The target is a MarR family transcriptional regulator from Halococcus, and the starting design is a small helical binder that lays two helices across it.

Target sequence: MSDVVELGVSLLANLDDDELDLATAIDRLETVTSDPHTTRTILDTAEKRGIIERADGRIRVRSGGFVRFERDVVTREGEFTCRRCGASITTGYFVQFDAGEHGPFGSSCIRKVIGRR
Starting design: DEATESFINYFKERLGFFVHRFRRKFIESNGDSNSDKAIAKYLKDRVKLYFEFFGLDDEEELEELLELIEEAV

Backbone model:
Amino acid sequence: MSDVVELGVSLLANLDDDELDLATAIDRLETVTSDPHTTRTILDTAEKRGIIERADGRIRVRSGGFVRFERDVVTREGEFTCRRCGASITTGYFVQFDAGEHGPFGSSCIRKVIGRR
Amino acid sequence: DEATESFINYFKERLGFFVHRFRRKFIESNGDSNSDKAIAKYLKDRVKLYFEFFGLDDEEELEELLELIEEAV
Repeated sequence: MSDVVELGVSLLANLDDDELDLATAIDRLETVTSDPHTTRTILDTAEKRGIIERADGRIRVRSGGFVRFERDVVTREGEFTCRRCGASITTGYFVQFDAGEHGPFGSSCIRKVIGRR
Repeated sequence: DEATESFINYFKERLGFFVHRFRRKFIESNGDSNSDKAIAKYLKDRVKLYFEFFGLDDEEELEELLELIEEAV
């Protein structure tokens, strides 16, 4: 099992949402991998583990936890490119999962990735 | 259906970013060489896989996306 797959599964296991449409799920997983085969593996693995259910073009998330922004997100100063939107940023936001750290993101993009609007 | 429409709108909105992101990665791996054909193939293959994986069964919409990819590259 690759580190990328475990990171994607951790992301899905820690979302604040109860349910996602397909586009939202893909948008978030695109920050982990740009390869549709890997995205499929992440979704298949999460489903096998009971983390998600797929139904009628939607994805239901079985609660395993959620990201607490003040505790699970760290910031770093530097020169970064946001993994979601590609913008140049000087403050990088990184979410901490058991499987590893995921980022960098700008502040608005990290909220979209973890399900906080 | 709504799932297909949602995905189509998402992909159209993000298409420029996907082209830019993959072109940057391609150049990093292969230098500044003939990348347009590789980018178009990659994005088309990706769209086809998403249609297959998520059961999006609208051939006209698929063909429209494939044409947009050619135009964007």

In helix 1 of the binder, F7 and Y10 rest against the target's I26, and Y10 also covers A23 and D27. R14 forms a salt bridge with the target's D27, F17 sits by R84 and C85, and R21 pairs with E30. In helix 2, Y42 hydrogen-bonds to S34 and R46 pairs with E30. L49, Y50 and F53 line up along P36, F54 fills a greasy spot between L22, I26 and L43, and L56, in the loop that follows, touches L22.

Every structure and every effect on binding described here comes from a prediction model, so treat them as reasonable guesses, not measurements. Each design changes the parent, meaning the best design so far. Y10D means that the binder's Y10 becomes D.

## Y10D/R21K

What happens when two helix 1 residues change together, Y10 to aspartate and R21 to lysine?

The modelled interface deteriorates, and the parent stays. Y10 had covered the target's A23, I26 and D27, while R21 held E30 by a salt bridge and a hydrogen bond to its backbone. The model no longer places either new side chain reliably, so no new contacts can be read. One likely problem is that D10 would bring a negative charge towards the target's D27, but the pair of changes can't be separated.

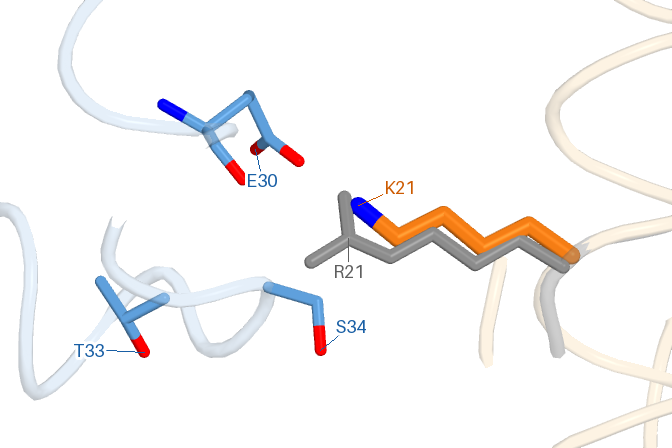
Close-up of R21K laid onto the parent's pose, with the old side chain gray, the new one orange and the target's E30, T33 and S34 blue. Each close-up shows one of several predicted models, with close polar atoms joined by dashes; the text follows the consensus of the predictions, so the two can differ.

## F7L/F53M

Two phenylalanines, F7 in helix 1 and F53 in helix 2, become leucine and methionine. Does the interface notice?

Computed binding stays about level, so the parent is kept. F7 had rested on the target's I26, and L7 only grazes A23 and I26. F53 had spanned P36, H37 and R40, and M53 keeps R40 alone. F17 also lets go of R84. Elsewhere, Y10 gains a hydrogen bond to D27, F18 reaches E30, and R46 bonds to the backbone of S34. These gains may offset the losses.

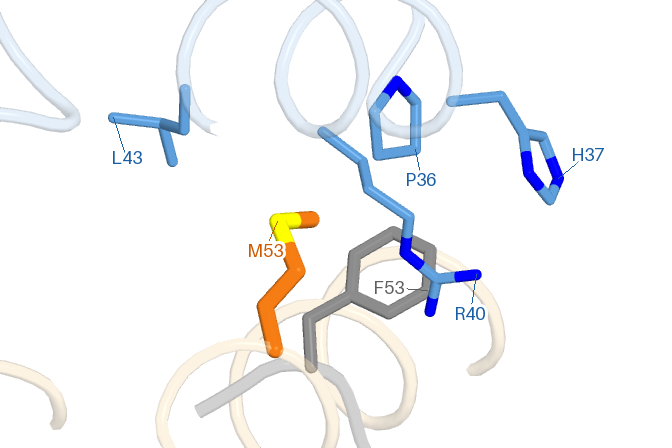
Close-up of F53M with the target's P36, H37, R40 and L43.

## F53M

What does the methionine at position 53 do alone?

Computed binding again barely moves, and the parent remains. M53 gives up the target's P36 and H37, keeps R40 and adds T39. Nearby, F7 now touches L22 and F54 touches I59. Methionine is also greasy, which may be why it stands in for phenylalanine at little cost.

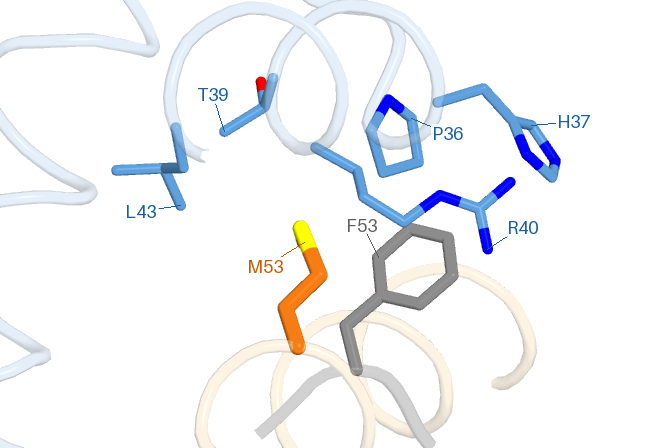
Close-up of F53M with the target's P36, H37, T39, R40 and L43.

## Y10L/R21K

Now R21K returns, this time beside a leucine at position 10. How does this pair fare?

The modelled interface gets worse, and the design is dropped. As before, the parent's Y10 covers A23, I26 and D27 and its R21 holds E30, yet neither replacement settles into a placement the model trusts. Leucine is greasy but lacks tyrosine's ring and hydroxyl, which may matter beside D27. Since R21K is present in both failed pairs, it could equally be the cause.

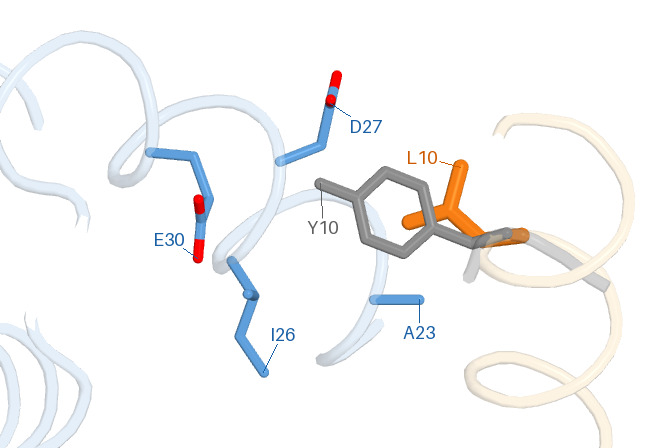
Close-up of Y10L with the target's A23, I26, D27 and E30.

## K25I

K25 sits further along helix 1. What if its charge is swapped for greasy isoleucine?

Very little: computed binding is about the same, and the parent carries on. K25 only brushes the target's S34, and so does I25. Elsewhere, R46 gains a hydrogen bond to the backbone of S34 while F17 loses R84. A side chain with so little contact probably has little to lose.

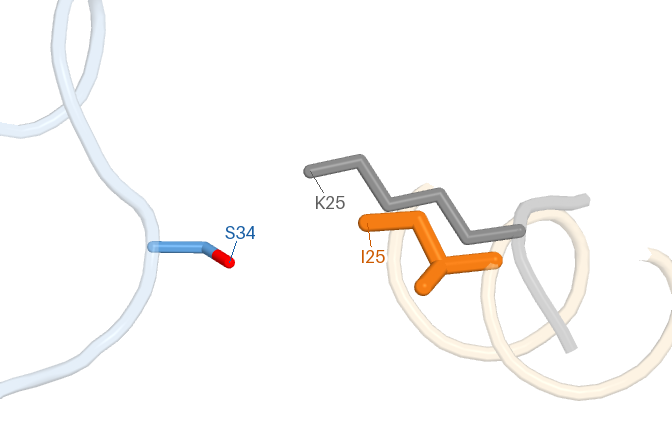
Close-up of K25I with the target's S34.

## R21G/R46T

Both arginines that face the target's E30 change here, R21 to glycine and R46 to threonine. What follows?

Computed binding goes down, and the parent is unchanged. R21 and R46 each made a salt bridge with E30, and R46 also lay along P36. Neither glycine nor threonine carries a charge, so E30 probably loses both partners. The new residues have no trustworthy placement, and the design can't say which loss weighs more.

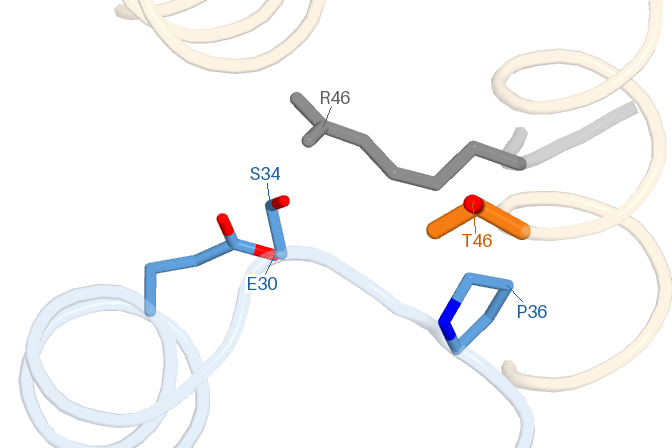
Close-up of R46T with the target's E30, S34 and P36.

## F17Q/F53Y

One phenylalanine in each helix turns more polar: F17 becomes glutamine and F53 becomes tyrosine. Is that tolerated?

It isn't, according to the model: the interface deteriorates and the parent stays. F17 had rested against R84 and C85, and F53 against P36, H37 and R40. The predicted positions of both replacements are too uncertain to interpret. Glutamine lacks the aromatic face that F17 offers R84 and C85, a plausible weakness, though F53Y may share the blame.

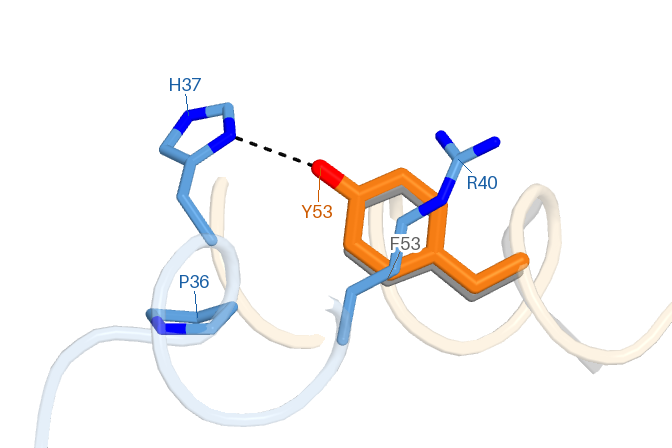
Close-up of F53Y with the target's P36, H37 and R40.

## F17A/Y50F

F17 shrinks to alanine, and Y50 in helix 2 loses only its hydroxyl. What does the pair do?

Computed binding falls, and the parent holds its place. F17 had covered R84 and C85. Y50 had touched I26 and P36 and made a hydrogen bond to E30, which phenylalanine's side chain can't make. Alanine is also far too small to replace F17's ring. Either loss could contribute, and the model gives no dependable view of the new contacts.

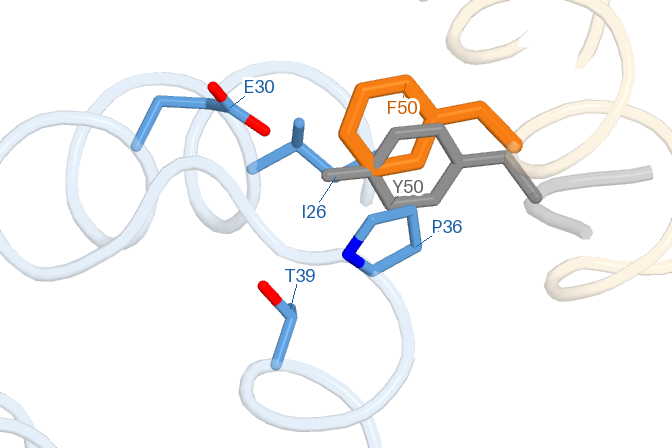
Close-up of Y50F with the target's I26, E30, P36 and T39.

## R46K

What if R46 keeps its positive charge but becomes a lysine?

The modelled interface improves, and R46K becomes the new parent. K46 keeps the salt bridge with the target's E30 and the contact with P36, and adds a hydrogen bond to the backbone of S34. Around it, A3 reaches G57, F7 touches L22 and F18 touches E30. Retaining the charge opposite E30 while gaining a polar contact probably helps.

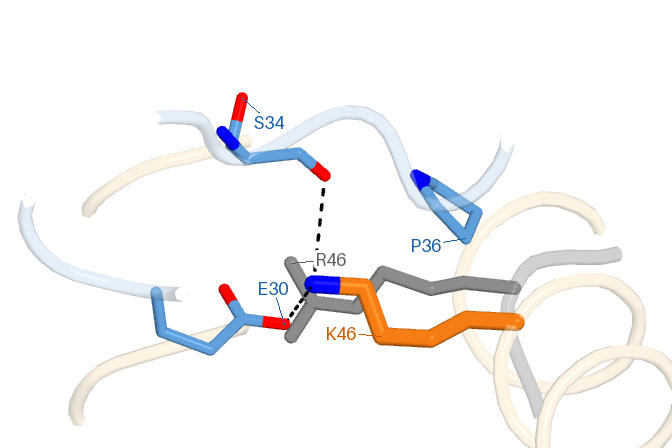
Close-up of R46K with the target's E30, S34 and P36.

## V19I/L56F

Two greasy residues grow: V19 in helix 1 becomes isoleucine, and L56 in the loop becomes phenylalanine. What comes of it?

Computed binding goes up again, and both changes join R46K in the parent. Position 19 has no steady contact with the target before or after. F56 still rests on L22, as L56 did, perhaps with a larger greasy surface. S6 gains a hydrogen bond to D21, F53 regains H37 and F54 reaches R40, while A3 loses G57, F7 loses L22 and R21 drops its bond to the backbone of E30. The gain belongs to the pair, not to either change alone.

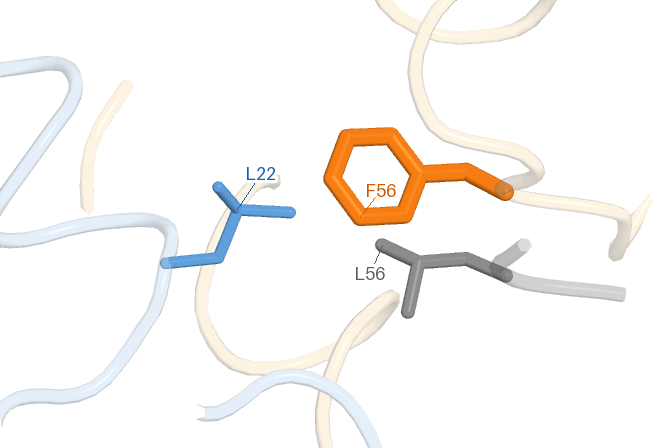
Close-up of L56F with the target's L22.

## R14Y

Near the middle of helix 1, R14 becomes tyrosine. Can an aromatic ring take over here?

Computed binding drops sharply, and the parent stays. R14 had a salt bridge with the target's D27 and a hydrogen bond to the backbone of R84, despite sitting close to R84's like charge. Y14 has no lasting contact with the target. The whole binder shifts: Y10 leaves I26 and D27, S6 loses D21, and new contacts from R24 to G86 and from Y42 to the backbone of S34 don't make up for it. Tyrosine has no positive charge to offer D27, the likeliest reason.

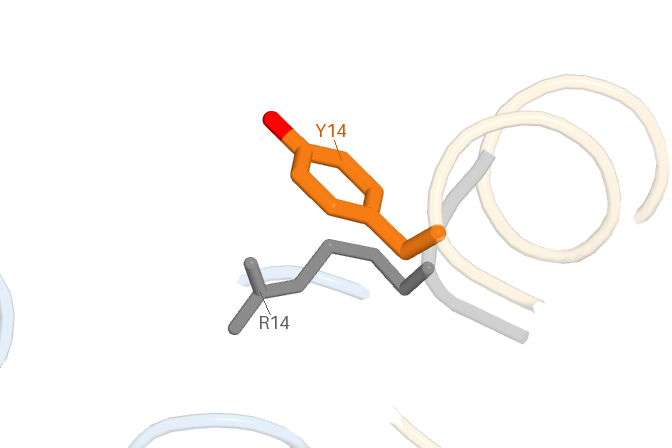
Close-up of R14Y with the old binder laid onto the new pose, where no target residue is close enough to be drawn.

## S6M/K46A

S6, near the start of helix 1, becomes methionine, and K46 is cut back to alanine. How does the binder respond?

The modelled interface deteriorates badly, and neither change is kept. M6 loses the hydrogen bond to D21. A46 still touches P36 but gives up both the salt bridge with E30 and the bond to the backbone of S34. The binder moves, with F7 trading I26 for L22 and Y10 leaving I26 and D27, while Y42 gains P36 and L49's backbone bonds to R40. Losing the charge opposite E30 is a reasonable suspect, but S6M came with it.

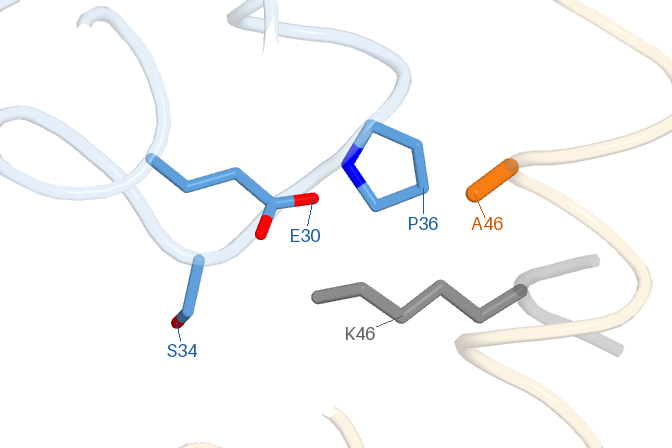
Close-up of K46A with the target's E30, S34 and P36.

## R21W/Y50F

R21 becomes a bulky tryptophan while Y50 again becomes phenylalanine. What is the effect?

Computed binding goes down by a large margin, and the parent survives. Both old residues engage the target's E30, R21 by a salt bridge and Y50 by a hydrogen bond, and Y50 also rests on I26 and P36. Neither replacement side chain can repeat those polar links, which may leave E30 poorly matched. The modelled pose is too unsure to show more, or to divide the blame.

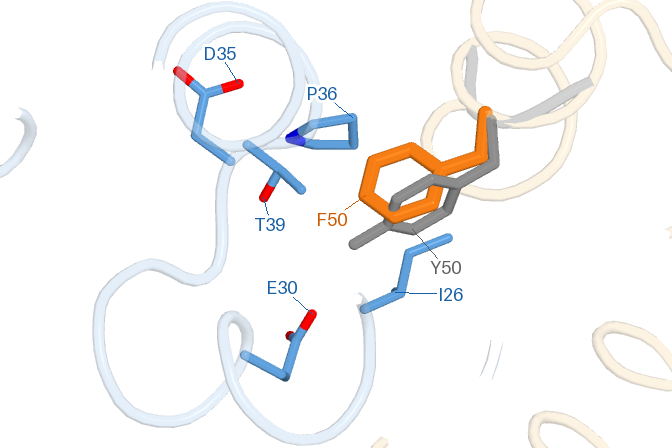
Close-up of Y50F laid onto the parent's pose, with the target's I26, E30, D35, P36 and T39.

## F53D

What if F53, greasy and aromatic, becomes a small, negatively charged aspartate?

Computed binding hardly changes, so the parent is retained. D53 lets go of P36 but stays against H37 and R40, adding a hydrogen bond to H37 and another from its own backbone to R40. Polar contacts seem able to replace greasy ones here, perhaps because H37 and R40 are themselves polar.

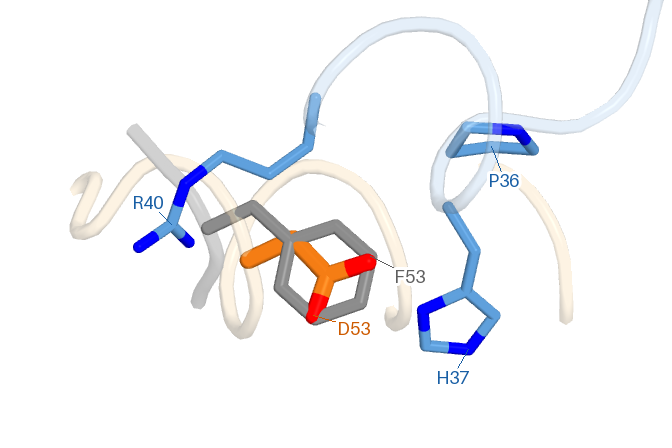
Close-up of F53D with the target's P36, H37 and R40.

## L49I/F54Y

Two subtle swaps in helix 2: L49 becomes isoleucine and F54 gains a hydroxyl as tyrosine. Do they matter?

The modelled interface gets worse, and the parent remains. I49 keeps P36 and H37. Y54 keeps L22, I26 and L43 but loses T39 and R40. Next door, F53 leaves P36 and H37 for R54, and Y42 gains a bond to the backbone of S34. Tyrosine's polar hydroxyl may suit this greasy pocket poorly, although L49I could also play a part.

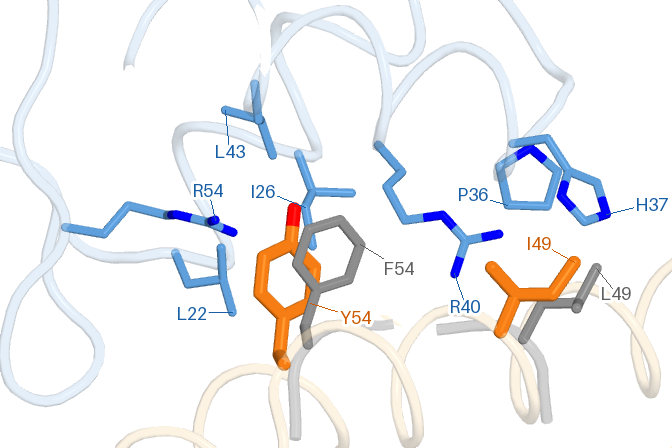
Close-up of F54Y and L49I with the target's L22, I26, P36, H37, R40, L43 and R54.

## S6Q/F53E

S6 becomes the longer glutamine, and F53 becomes glutamate. Where does that lead?

Computed binding rises, and both changes enter the parent. Q6 swaps the hydrogen bond to D21 for contact along it. E53 gives up P36, stays against H37 and R40, and adds a hydrogen bond to H37 and a salt bridge with R40. Y10 loses A23 and L49 loses H37. The opposite charges of E53 and R40 may well help, but S6Q hasn't been tested apart from it.

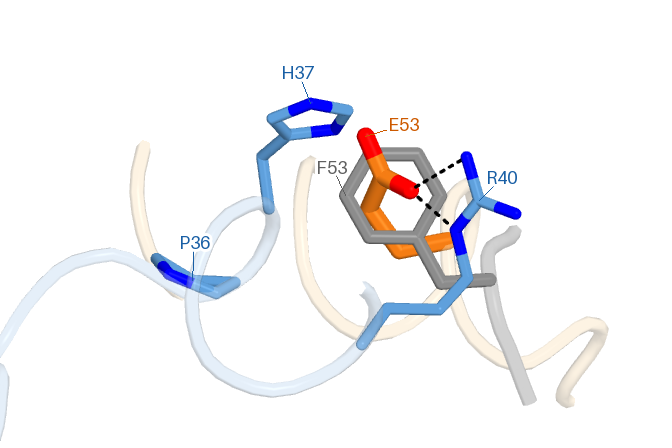
Close-up of F53E with the target's P36, H37 and R40.

## R14A/L49Y

R14 is trimmed to alanine, and L49 becomes tyrosine. What does the model make of it?

A large drop in computed binding, so the parent stands. A14 has no steady contact, which ends the salt bridge with D27 and every contact with R84. Y49 still rests on P36, as L49 did. The binder shifts, F17 loses R84 and G86, and K46 leaves P36. The missing positive charge at position 14 is a likely cause, with L49Y a possible accomplice.

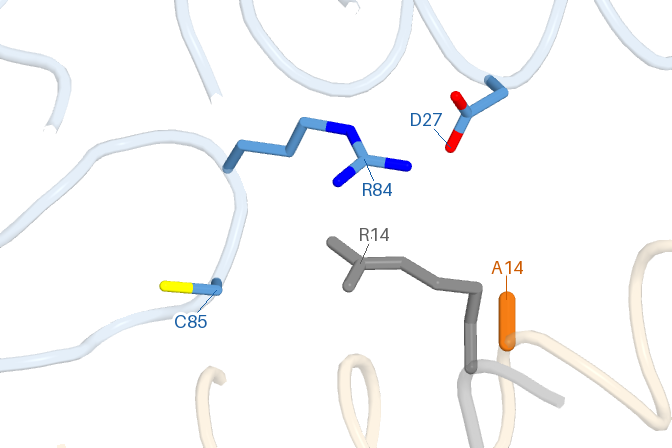
Close-up of R14A with the target's D27, R84 and C85.

## E53Q/F56I

Two recently changed positions change again, E53 to glutamine and F56 to isoleucine. Does the parent gain or lose?

It loses: the modelled interface deteriorates, and E53 and F56 stay. Q53 drops H37 and the salt bridge with R40, keeping only contact with R40 and a new bond to the backbone of P36. I56 no longer reaches L22. R14 moves off R84 and Q6 off D21, while Y10 regains A23, R21 touches S34 and Y42 bonds to the backbone of S34. Uncharged glutamine can't pair with R40 as glutamate does, a probable part of the loss.

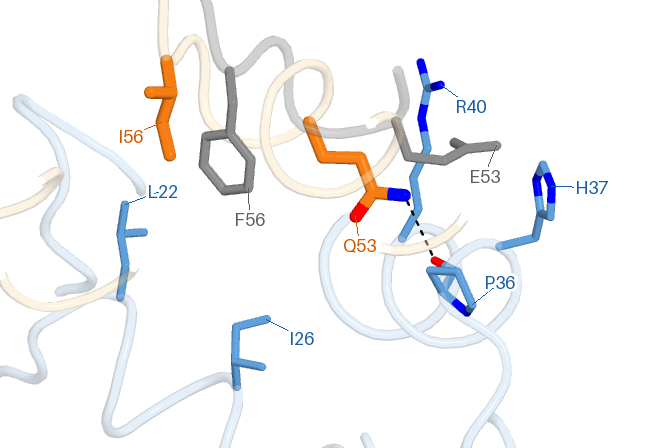
Close-up of E53Q and F56I with the target's L22, I26, P36, H37 and R40.

## F18L/Y42R

F18 in helix 1 becomes leucine, and Y42 in helix 2 becomes arginine. What now?

Computed binding falls steeply, and the parent is unchanged. F18 had rested on E30 and Y42 had only skimmed S34, while L18 and R42 hold nothing steadily. Y10 regains A23. Leucine is smaller than phenylalanine and may fall short of E30, but such modest lost contacts don't explain so large a drop.

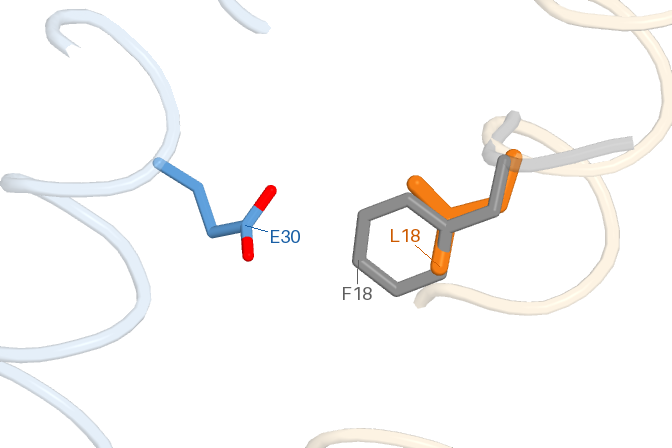
Close-up of F18L with the target's E30.

## The best design

The last parent is the best design overall: the starting binder with S6Q/V19I/R46K/F53E/L56F. Its computed binding is far better than the start's, and the model is confident of its interface.

Best design: DEATEQFINYFKERLGFFIHRFRRKFIESNGDSNSDKAIAKYLKDKVKLYFEEFGFDDEEELEELLELIEEAV

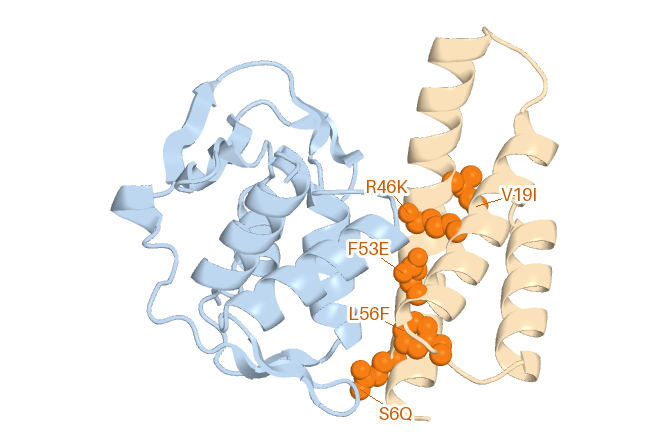
The whole final complex, with the target pale blue, the binder pale orange, and the side chains that differ from the start as orange spheres.

## What this target wants from a binder

The predictions favor positive charge facing the target's acidic residues. R14, opposite D27, is the clearest case: R14Y alone costs a great deal. Position 46 favors lysine over arginine, and both changes that remove its charge do badly, though each had company. R21 also appears best left as arginine near E30, but it was never changed alone.

Aromatic residues seem to suit Y10 beside I26 and D27, F17 beside R84 and C85, F18 beside E30, and F54 in the greasy pocket around L22, I26 and L43. Y50 probably needs its hydroxyl for E30 as well as its ring. All of these rest on paired changes. So does the preference for phenylalanine at position 56, against L22, and for leucine at position 49, against P36.

Position 53 is more forgiving. Methionine and aspartate each leave computed binding about level, while glutamate, which can pair with R40, appears in an improved design. Position 25 hardly matters to the model, and glutamine at position 6 is acceptable at least beside E53.

What to avoid, then, is removing the charges that face D27 and E30, or trimming the aromatic residues that cover the site. Testing the paired changes one at a time would show which of these lessons hold.